The target is a eukaryotic peptidylprolyl isomerase, an enzyme that speeds the cis-trans interconversion of peptide bonds preceding proline. Its binding site centres on a beta strand and the loops at either end, and the binder is a 66-residue minibinder. Every structure and binding outcome here is a computed prediction, and nothing has been measured.

Target sequence: MGVTRTVVREGAGRTPNAGEVVKAHYTGRLKDSGHEFDSSRDRGKPLTFVIGIGSVIKGWDEGISEMKLGEASTLHVTSDYGYGREGAGPIPPNADLEFDVELVAIGNDAIPGNSSVSTCEAFGIQLCAVQ

Starting binder: QNPHIFPAFGGYSSGPAIVAYPIVVALRGSKSKEELRELFKLLLEDNDIKDIDEKLKMFDEYYDKQ

The predicted pose of the binder on its target:
Amino acid sequence: MGVTRTVVREGAGRTPNAGEVVKAHYTGRLKDSGHEFDSSRDRGKPLTFVIGIGSVIKGWDEGISEMKLGEASTLHVTSDYGYGREGAGPIPPNADLEFDVELVAIGNDAIPGNSSVSTCEAFGIQLCAVQ
Amino acid sequence: QNPHIFPAFGGYSSGPAIVAYPIVVALRGSKSKEELRELFKLLLEDNDIKDIDEKLKMFDEYYDKQ
Repeated sequence: MGVTRTVVREGAGRTPNAGEVVKAHYTGRLKDSGHEFDSSRDRGKPLTFVIGIGSVIKGWDEGISEMKLGEASTLHVTSDYGYGREGAGPIPPNADLEFDVELVAIGNDAIPGNSSVSTCEAFGIQLCAVQ
Repeated sequence: QNPHIFPAFGGYSSGPAIVAYPIVVALRGSKSKEELRELFKLLLEDNDIKDIDEKLKMFDEYYDKQ
């Protein structure tokens, strides 16, 4: 399996649907060396992205789609579900990855201390209608 | 660092087009251009991406080519 998930702290909310905007804190490491190549916590805010549409690596689309709001988990991502033979920036070719991920917002729902991702804020008036 | 692709935006190697491409491909059937543009802008702003006006222009060009 290209991604496996080890739950560190269980969430209490729902899981995201494909196409939703989510926020997640993460720390990414190369599995073989343990070297950290990136962290949202170093930037002081979570990463905002659209889940389930291929806008992030496959290990994230599949792994984070199974996480509940508020869950903290480690994702174990094989290179083909990561950055493949090409690698990316600090990530060498064929690198297996580990991500500590905390899912802190799904659409209008957020855990304490985090801003939600309101569709009204994102899409203006025409997106405030109940969808 | 690669501000257009890294940390987790897609498996493609270059540019704001990678961030815009999945949004346009996956969502154009259900969202208007203006809705996708505002979504892309939100993603840029929330992630503290620089040169937003330039990247929105690139989004418009990419969208119009599809």

At the start, the binder's second helix and the following loop lie against the target from Lys45 to Val50. Its first helix meets the target's Ile53 to Ser55 loop, and its N-terminal loop reaches target residues including Asp38, Trp60 and Tyr83. Each mutant is built on and compared with the working design, the best one so far.

## Mutant 1: A8P

Does A8P favour predicted binding or disfavour it? Neither, it seems, so it is not kept. Ala8, in the binder's N-terminal loop, rests on target Trp60. Proline instead meets target Tyr26 and makes a backbone hydrogen bond to it. The pose shifts, and the contacts gained may simply offset those lost.

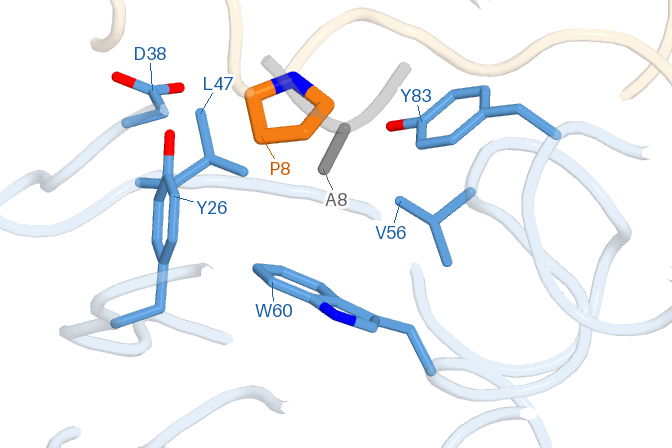
A8P, with the old side chain in gray, the new one in orange, and target residues including Tyr26 and Trp60 in blue. Here and below, any dashes link polar atoms that lie close in one sampled model; only those that persist from model to model count as bonds in the text.

## Mutant 2: F6K/P7F

Which direction does predicted binding move with F6K/P7F? It stays flat, and the pair is dropped. Binder position 6 loses a faint touch on target Asp38. Position 7 gives up target Asp38, Leu47 and a backbone hydrogen bond to Tyr83, settling against target Ser55 and Val56 in an apparently even trade.

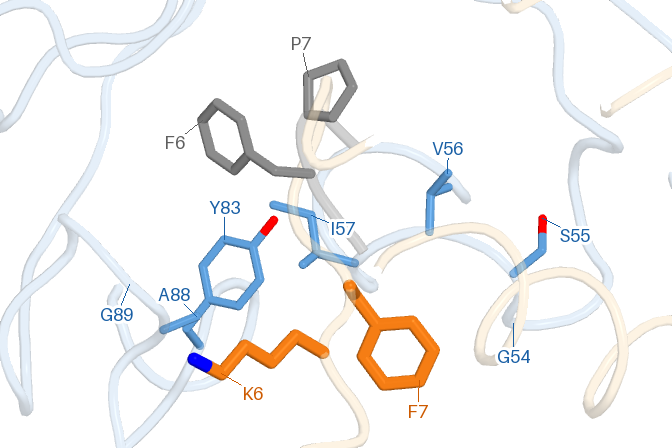
F6K/P7F near target Ser55, Val56 and Tyr83, with the old binder laid onto the new pose.

## Mutant 3: D46Y

Is predicted binding better after D46Y, or not? It is far worse, and aspartate stays. Asp46, in the binder's second helix, lies against target Thr48 and makes a backbone hydrogen bond to target Lys45. The mutant cannot be placed reliably, so its contacts are unknown. A bulky, neutral ring may be a poor substitute for a small acid beside a lysine.

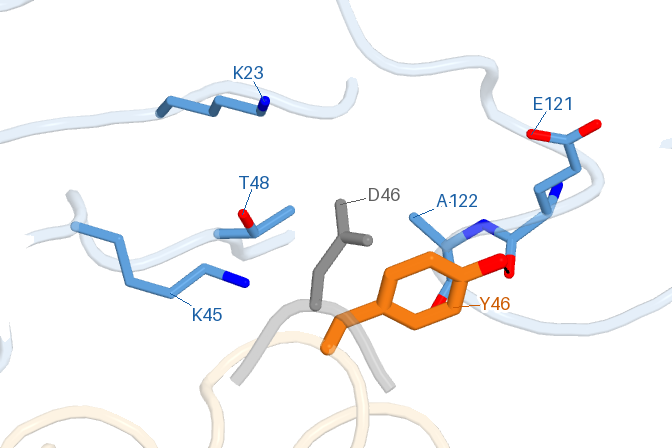
D46Y with target Lys23, Lys45 and Thr48.

## Mutant 4: P7G/D46L

Would P7G/D46L be expected to bind less well than the working design? Yes, less well, and it is discarded. The binder takes a different pose, in which its Gly7 has no stable partner and its Leu46 meets target Thr48, Phe49 and Ala122 without the hydrogen bond to Lys45. Losing the acid is a plausible cause, but glycine could also loosen the loop.

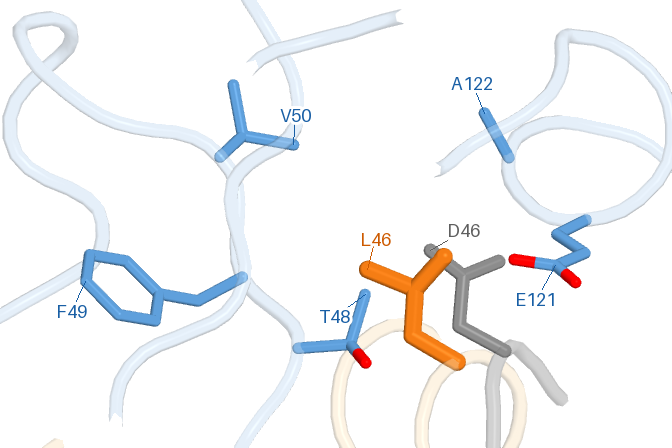
D46L near target Thr48, Phe49 and Ala122, with the old binder laid onto the new pose.

## Mutant 5: P7Y

Is P7Y predicted to strengthen or weaken binding? Neither, and proline stays. Tyrosine loses the proline's contacts with target Asp38, Leu47 and Tyr83 and finds no lasting replacement. As the pose shifts, binder Ala8 leaves target Trp60 and binder Leu39 leaves target Phe123. These contacts therefore seem to contribute little.

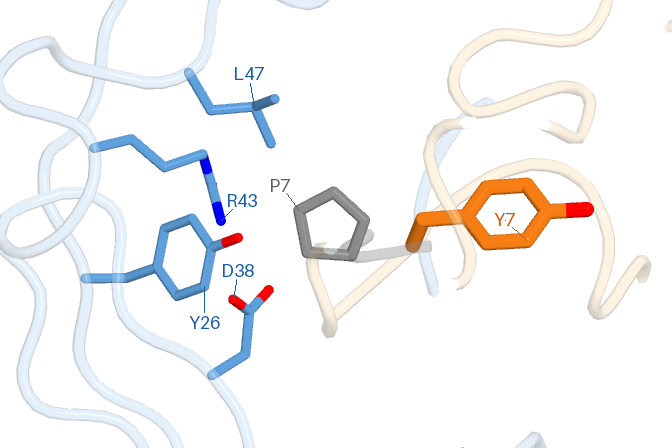
P7Y with target Tyr26, Asp38 and Leu47.

## Mutant 6: P22S

If P22S were the only difference from the working design, would predicted binding remain the same? No, it would increase, and this mutant becomes the working design. Pro22, in the binder's first helix, sits against target Gly54 and Ser55. Serine lies against target Ile53 and Ser55 and hydrogen bonds to the backbone of Gly54. A hydroxyl can satisfy an exposed backbone group as a proline ring cannot, which probably explains the gain. The pose shifts too, parting binder Ala8 from target Trp60.

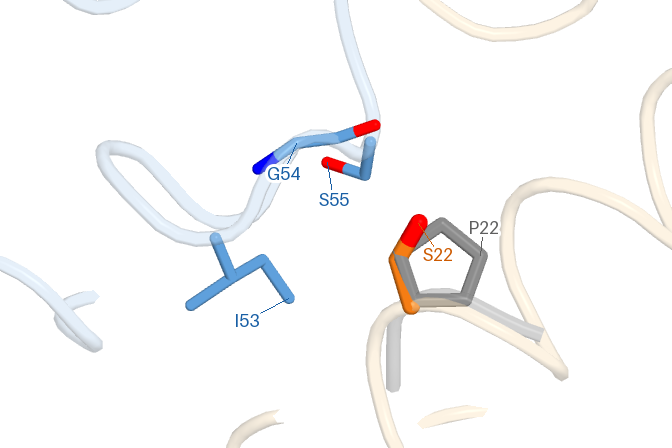
P22S with target Ile53, Gly54 and Ser55.

## Mutant 7: I5T

Does I5T favour or disfavour modelled binding? Apparently neither, so it is set aside. Ile5, in the binder's N-terminal loop, has no consistent partner. In a shifted pose, threonine only grazes target Ser55, Val56, Ile57 and Tyr83, probably too lightly to matter.

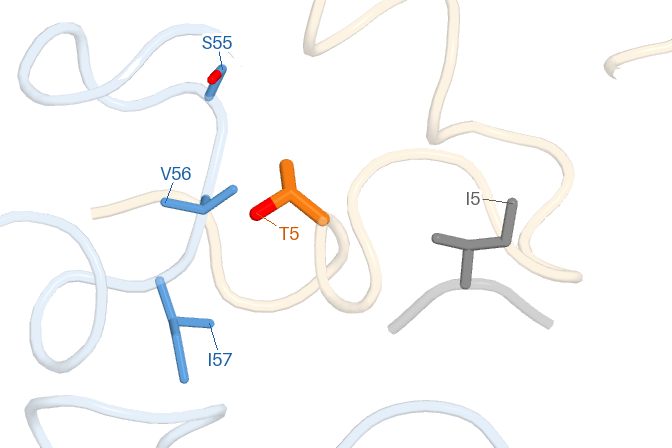
I5T near target Ser55, Val56 and Ile57, with the old binder laid onto the new pose.

## Mutant 8: L43R

Which way does predicted binding move with L43R? Steeply downward, and leucine stays. Leu43, in the binder's second helix, nestles against the target strand at Thr48, Phe49 and Val50. With arginine, no dependable pose emerges. The likely trouble is a long, charged side chain forced onto a snug, largely nonpolar patch.

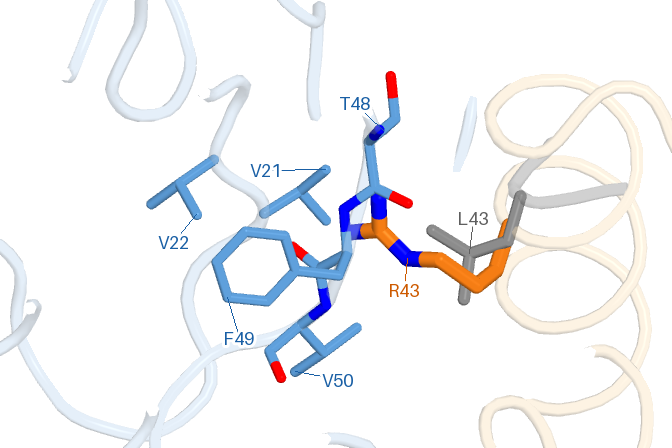
L43R laid onto the earlier design's pose, near target Val21, Thr48, Phe49 and Val50.

## Mutant 9: L39W

Is computed binding better after L39W? No, it is much worse, and the mutation is dropped. Leu39, also in the binder's second helix, touches target Val50 and Phe123, whereas tryptophan reaches target Val21, Ile111 and Leu127. The large ring seems to lever the binder out of place: its Ser22 loses target Ile53, and its Lys31 and Glu35 lose target Phe123. New contacts, including a salt bridge from binder Asp46 to target Lys23, do not compensate.

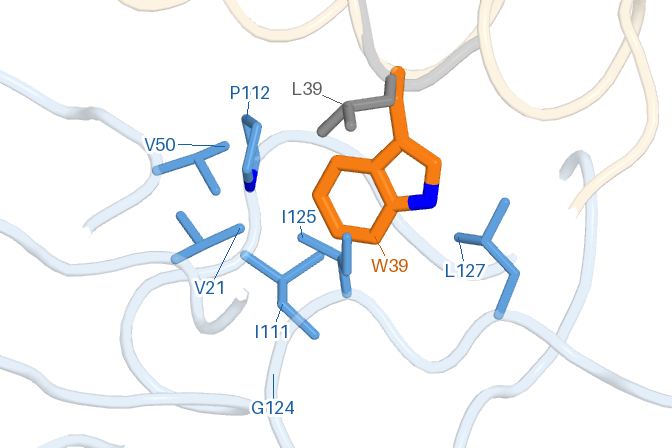
L39W with target Val21, Val50, Ile111 and Leu127.

## Mutant 10: P7Y/A8P

Would P7Y/A8P be expected to bind less well than the working design? No, about as well, and it is not adopted. The binder's Pro7 and Ala8 now only brush the target, around its Leu47. The pose shifts and neither replacement holds a contact, but there is apparently little to lose.

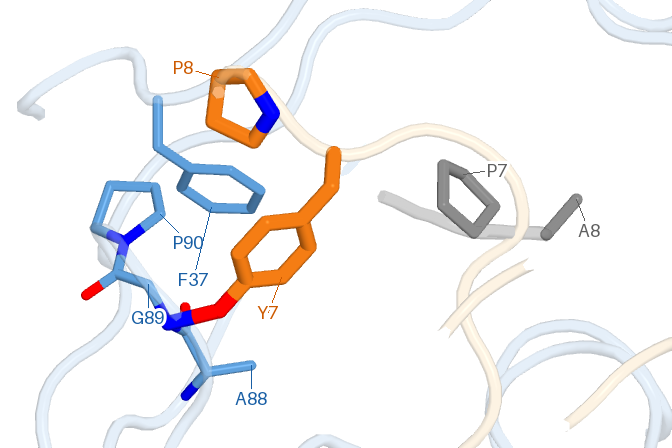
P7Y/A8P near target Phe37, Ala88, Gly89 and Pro90, with the old binder laid onto the new pose.

## Mutant 11: A8P with Ser22 present

Is A8P predicted to strengthen or weaken binding now that the binder carries Ser22? Neither, so alanine stays. A light touch on target Leu47 becomes a light touch on Leu47 and Val56. The shifted pose brings binder Pro7 against target Asp38, without evident benefit.

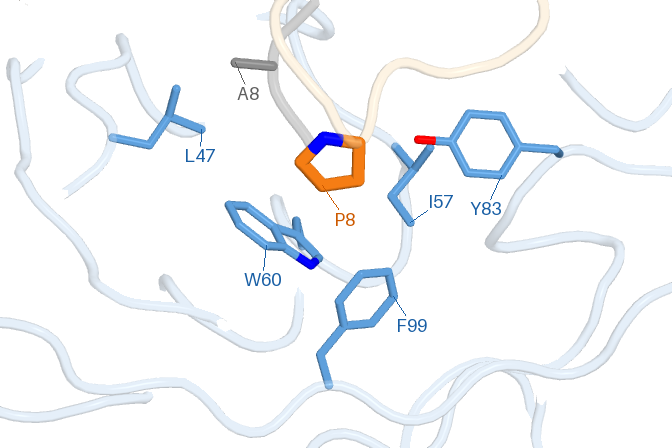
A8P near target Leu47, Trp60 and Tyr83, with the old binder laid onto the new pose.

## Mutant 12: L43F

If L43F were the only change, would predicted binding remain the same? No, it would fall sharply, and the mutant is rejected. Where the binder's leucine fits against target Thr48, Phe49 and Val50, phenylalanine merely skims Thr48. The pose shifts, and contacts gained by binder Pro7 and Glu38 do not rescue it. Being hydrophobic seems insufficient here, as the shape must also fit.

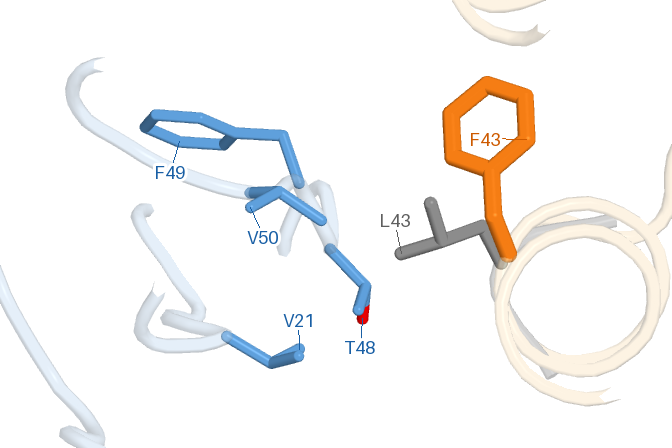
L43F with target Val21, Thr48, Phe49 and Val50.

## Mutant 13: A26K/E38I

Does A26K/E38I favour predicted binding or disfavour it? Neither, and the working design is unchanged. In the binder's first helix, Lys26 rests on target Ile53 just as alanine does. In its second, Ile38 sits more firmly on target Ala122 than glutamate does, though perhaps over too small an area to count.

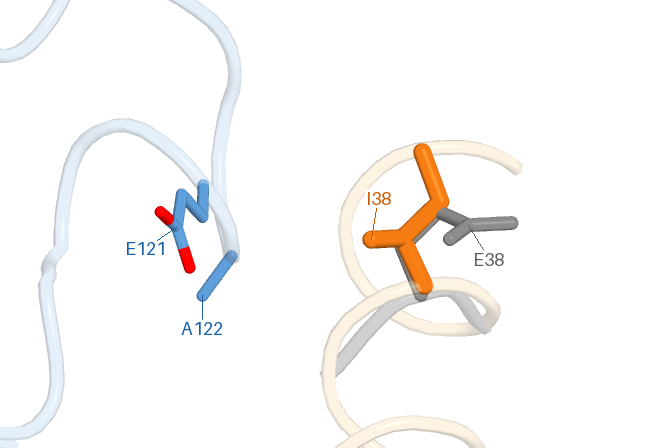
E38I with target Glu121 and Ala122.

## Mutant 14: V25R/L43I

Which direction does modelled binding move with V25R/L43I? Upward, and both mutations join the working design. In the binder's first helix, Val25 has no regular partner, while Arg25 just reaches target Ile53. Binder Ile43 keeps leucine's contacts with target Thr48, Phe49 and Val50 in a shifted pose. Its different branching may suit the strand, but the contacts do not clearly explain the gain, and neither mutation is tested alone.

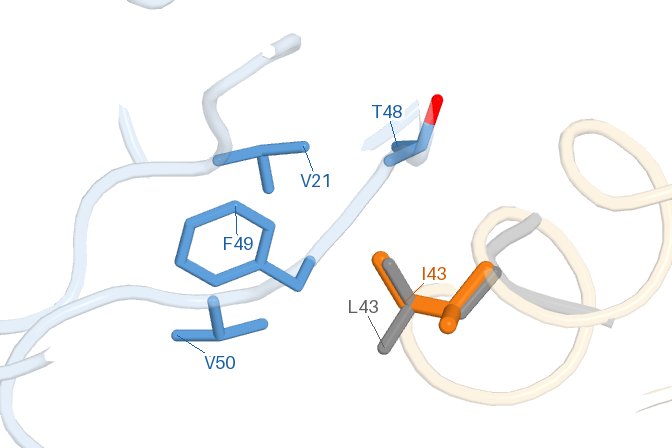
L43I with target Val21, Thr48, Phe49 and Val50.

## Mutant 15: G10K/L27F

Is predicted binding better after G10K/L27F, or not? It is essentially unchanged, and neither mutation is kept. Binder loop position 10 makes no lasting contact either way. Unlike leucine, Phe27 in the binder's first helix reaches target Gly19 and Val50, and binder Tyr12 also picks up target Ala88. More contact does not necessarily mean better predicted binding.

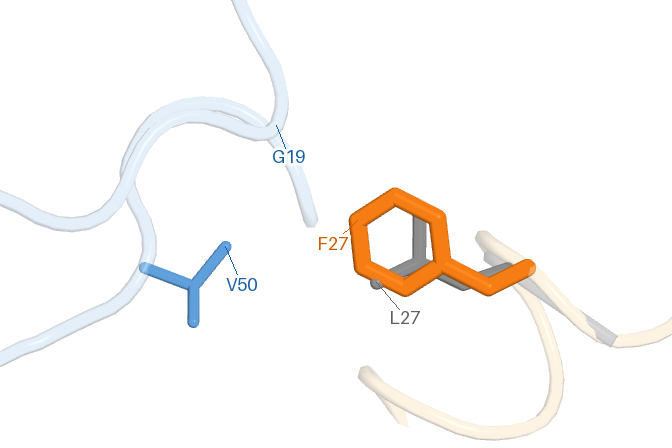
L27F with target Gly19 and Val50.

## Mutant 16: D46E

Would D46E be expected to bind less well than the working design? No, about equally well, and aspartate remains. The binder's Asp46 now forms a salt bridge with target Lys23, alongside its backbone hydrogen bond to Lys45 and its contact with Thr48. Glutamate preserves all of these. Set beside the tyrosine and leucine mutants, this suggests that charge matters more than exact length.

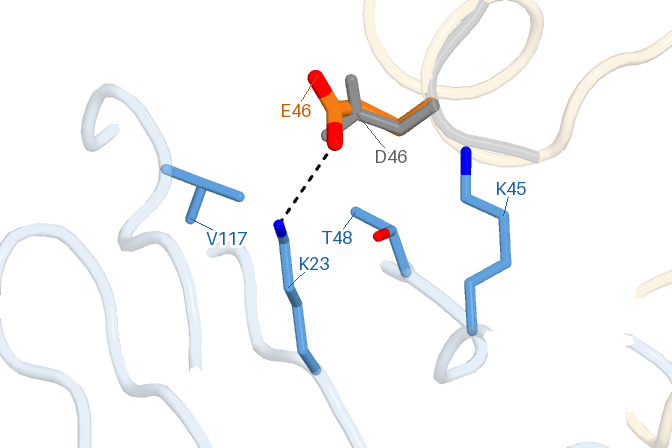
D46E with target Lys23, Lys45 and Thr48.

## Mutant 17: P7Y/L27F

Is P7Y/L27F predicted to strengthen or weaken binding? Neither, so it is not carried forward. Where binder Pro7 makes only glancing contacts, tyrosine lies against target Asp38, Gly89 and Pro90 in a shifted pose, with a backbone hydrogen bond to target Tyr83. Binder Phe27 again meets target Gly19 and Val50. The contacts do not explain why this fuller interface brings no gain.

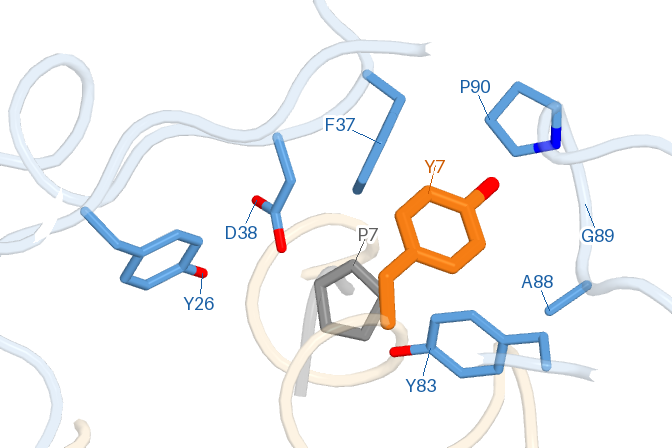
P7Y with target Asp38, Tyr83, Gly89 and Pro90.

## Mutant 18: I5L/F6P

If I5L/F6P were the only difference, would computed binding remain the same? Yes, roughly, and the working design stands. Binder position 5 has no settled partner before or after, and position 6 loses only faint contacts with target Tyr26 and Asp38. The pose shifts, but this loop again appears to bear little load.

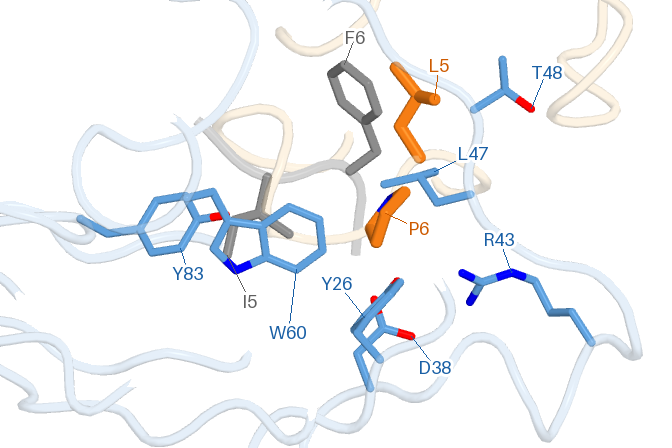
I5L/F6P with target Tyr26, Asp38 and Leu47.

## The resulting design

The best design carries P22S/V25R/L43I. It has a confidently modelled interface and is predicted to bind far better than the starting binder.

Final binder: QNPHIFPAFGGYSSGPAIVAYSIVRALRGSKSKEELRELFKLILEDNDIKDIDEKLKMFDEYYDKQ

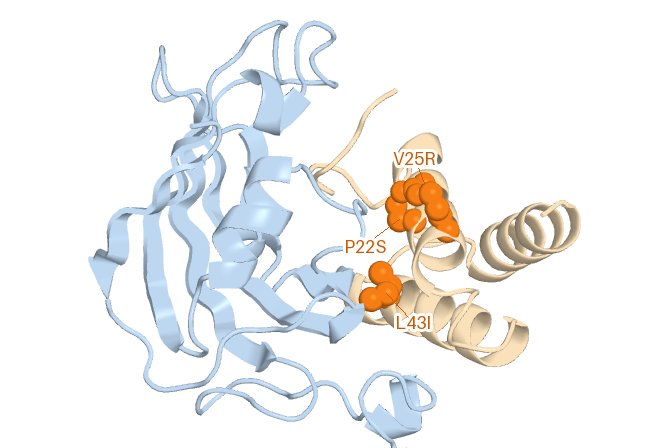
The whole final complex, with the target in pale blue, the binder in pale orange and the side chains that differ from the start as orange spheres.

## What does this target want from a binder?

The predictions favour a helix laid against the target's Thr48 to Val50 strand, presenting medium-sized aliphatic side chains: leucine at binder position 39, and isoleucine or leucine at 43. Beside these, they favour aspartate or glutamate at binder position 46, near target Lys23 and Lys45. Binder Asn47 hydrogen bonds to the backbone of target Thr48, binder Asp48 forms a salt bridge with target Lys45, and binder Lys31 rests on target Ile125, although no mutant tests those positions.

At the target's Ile53 to Ser55 loop, the predictions prefer serine to proline at binder position 22, probably for its hydrogen bond to the target backbone. Binder position 26 appears to accept alanine or lysine, while the value of its Arg25 cannot be separated from that of its Ile43.

Changes to the binder's N-terminal loop, or added contact at its positions 27 and 38, bring no predicted gain in these mutants. What the predictions most disfavour is bulk or misplaced charge on the binding face of the second helix: tryptophan at 39, phenylalanine or arginine at 43, and tyrosine in place of the acid at 46.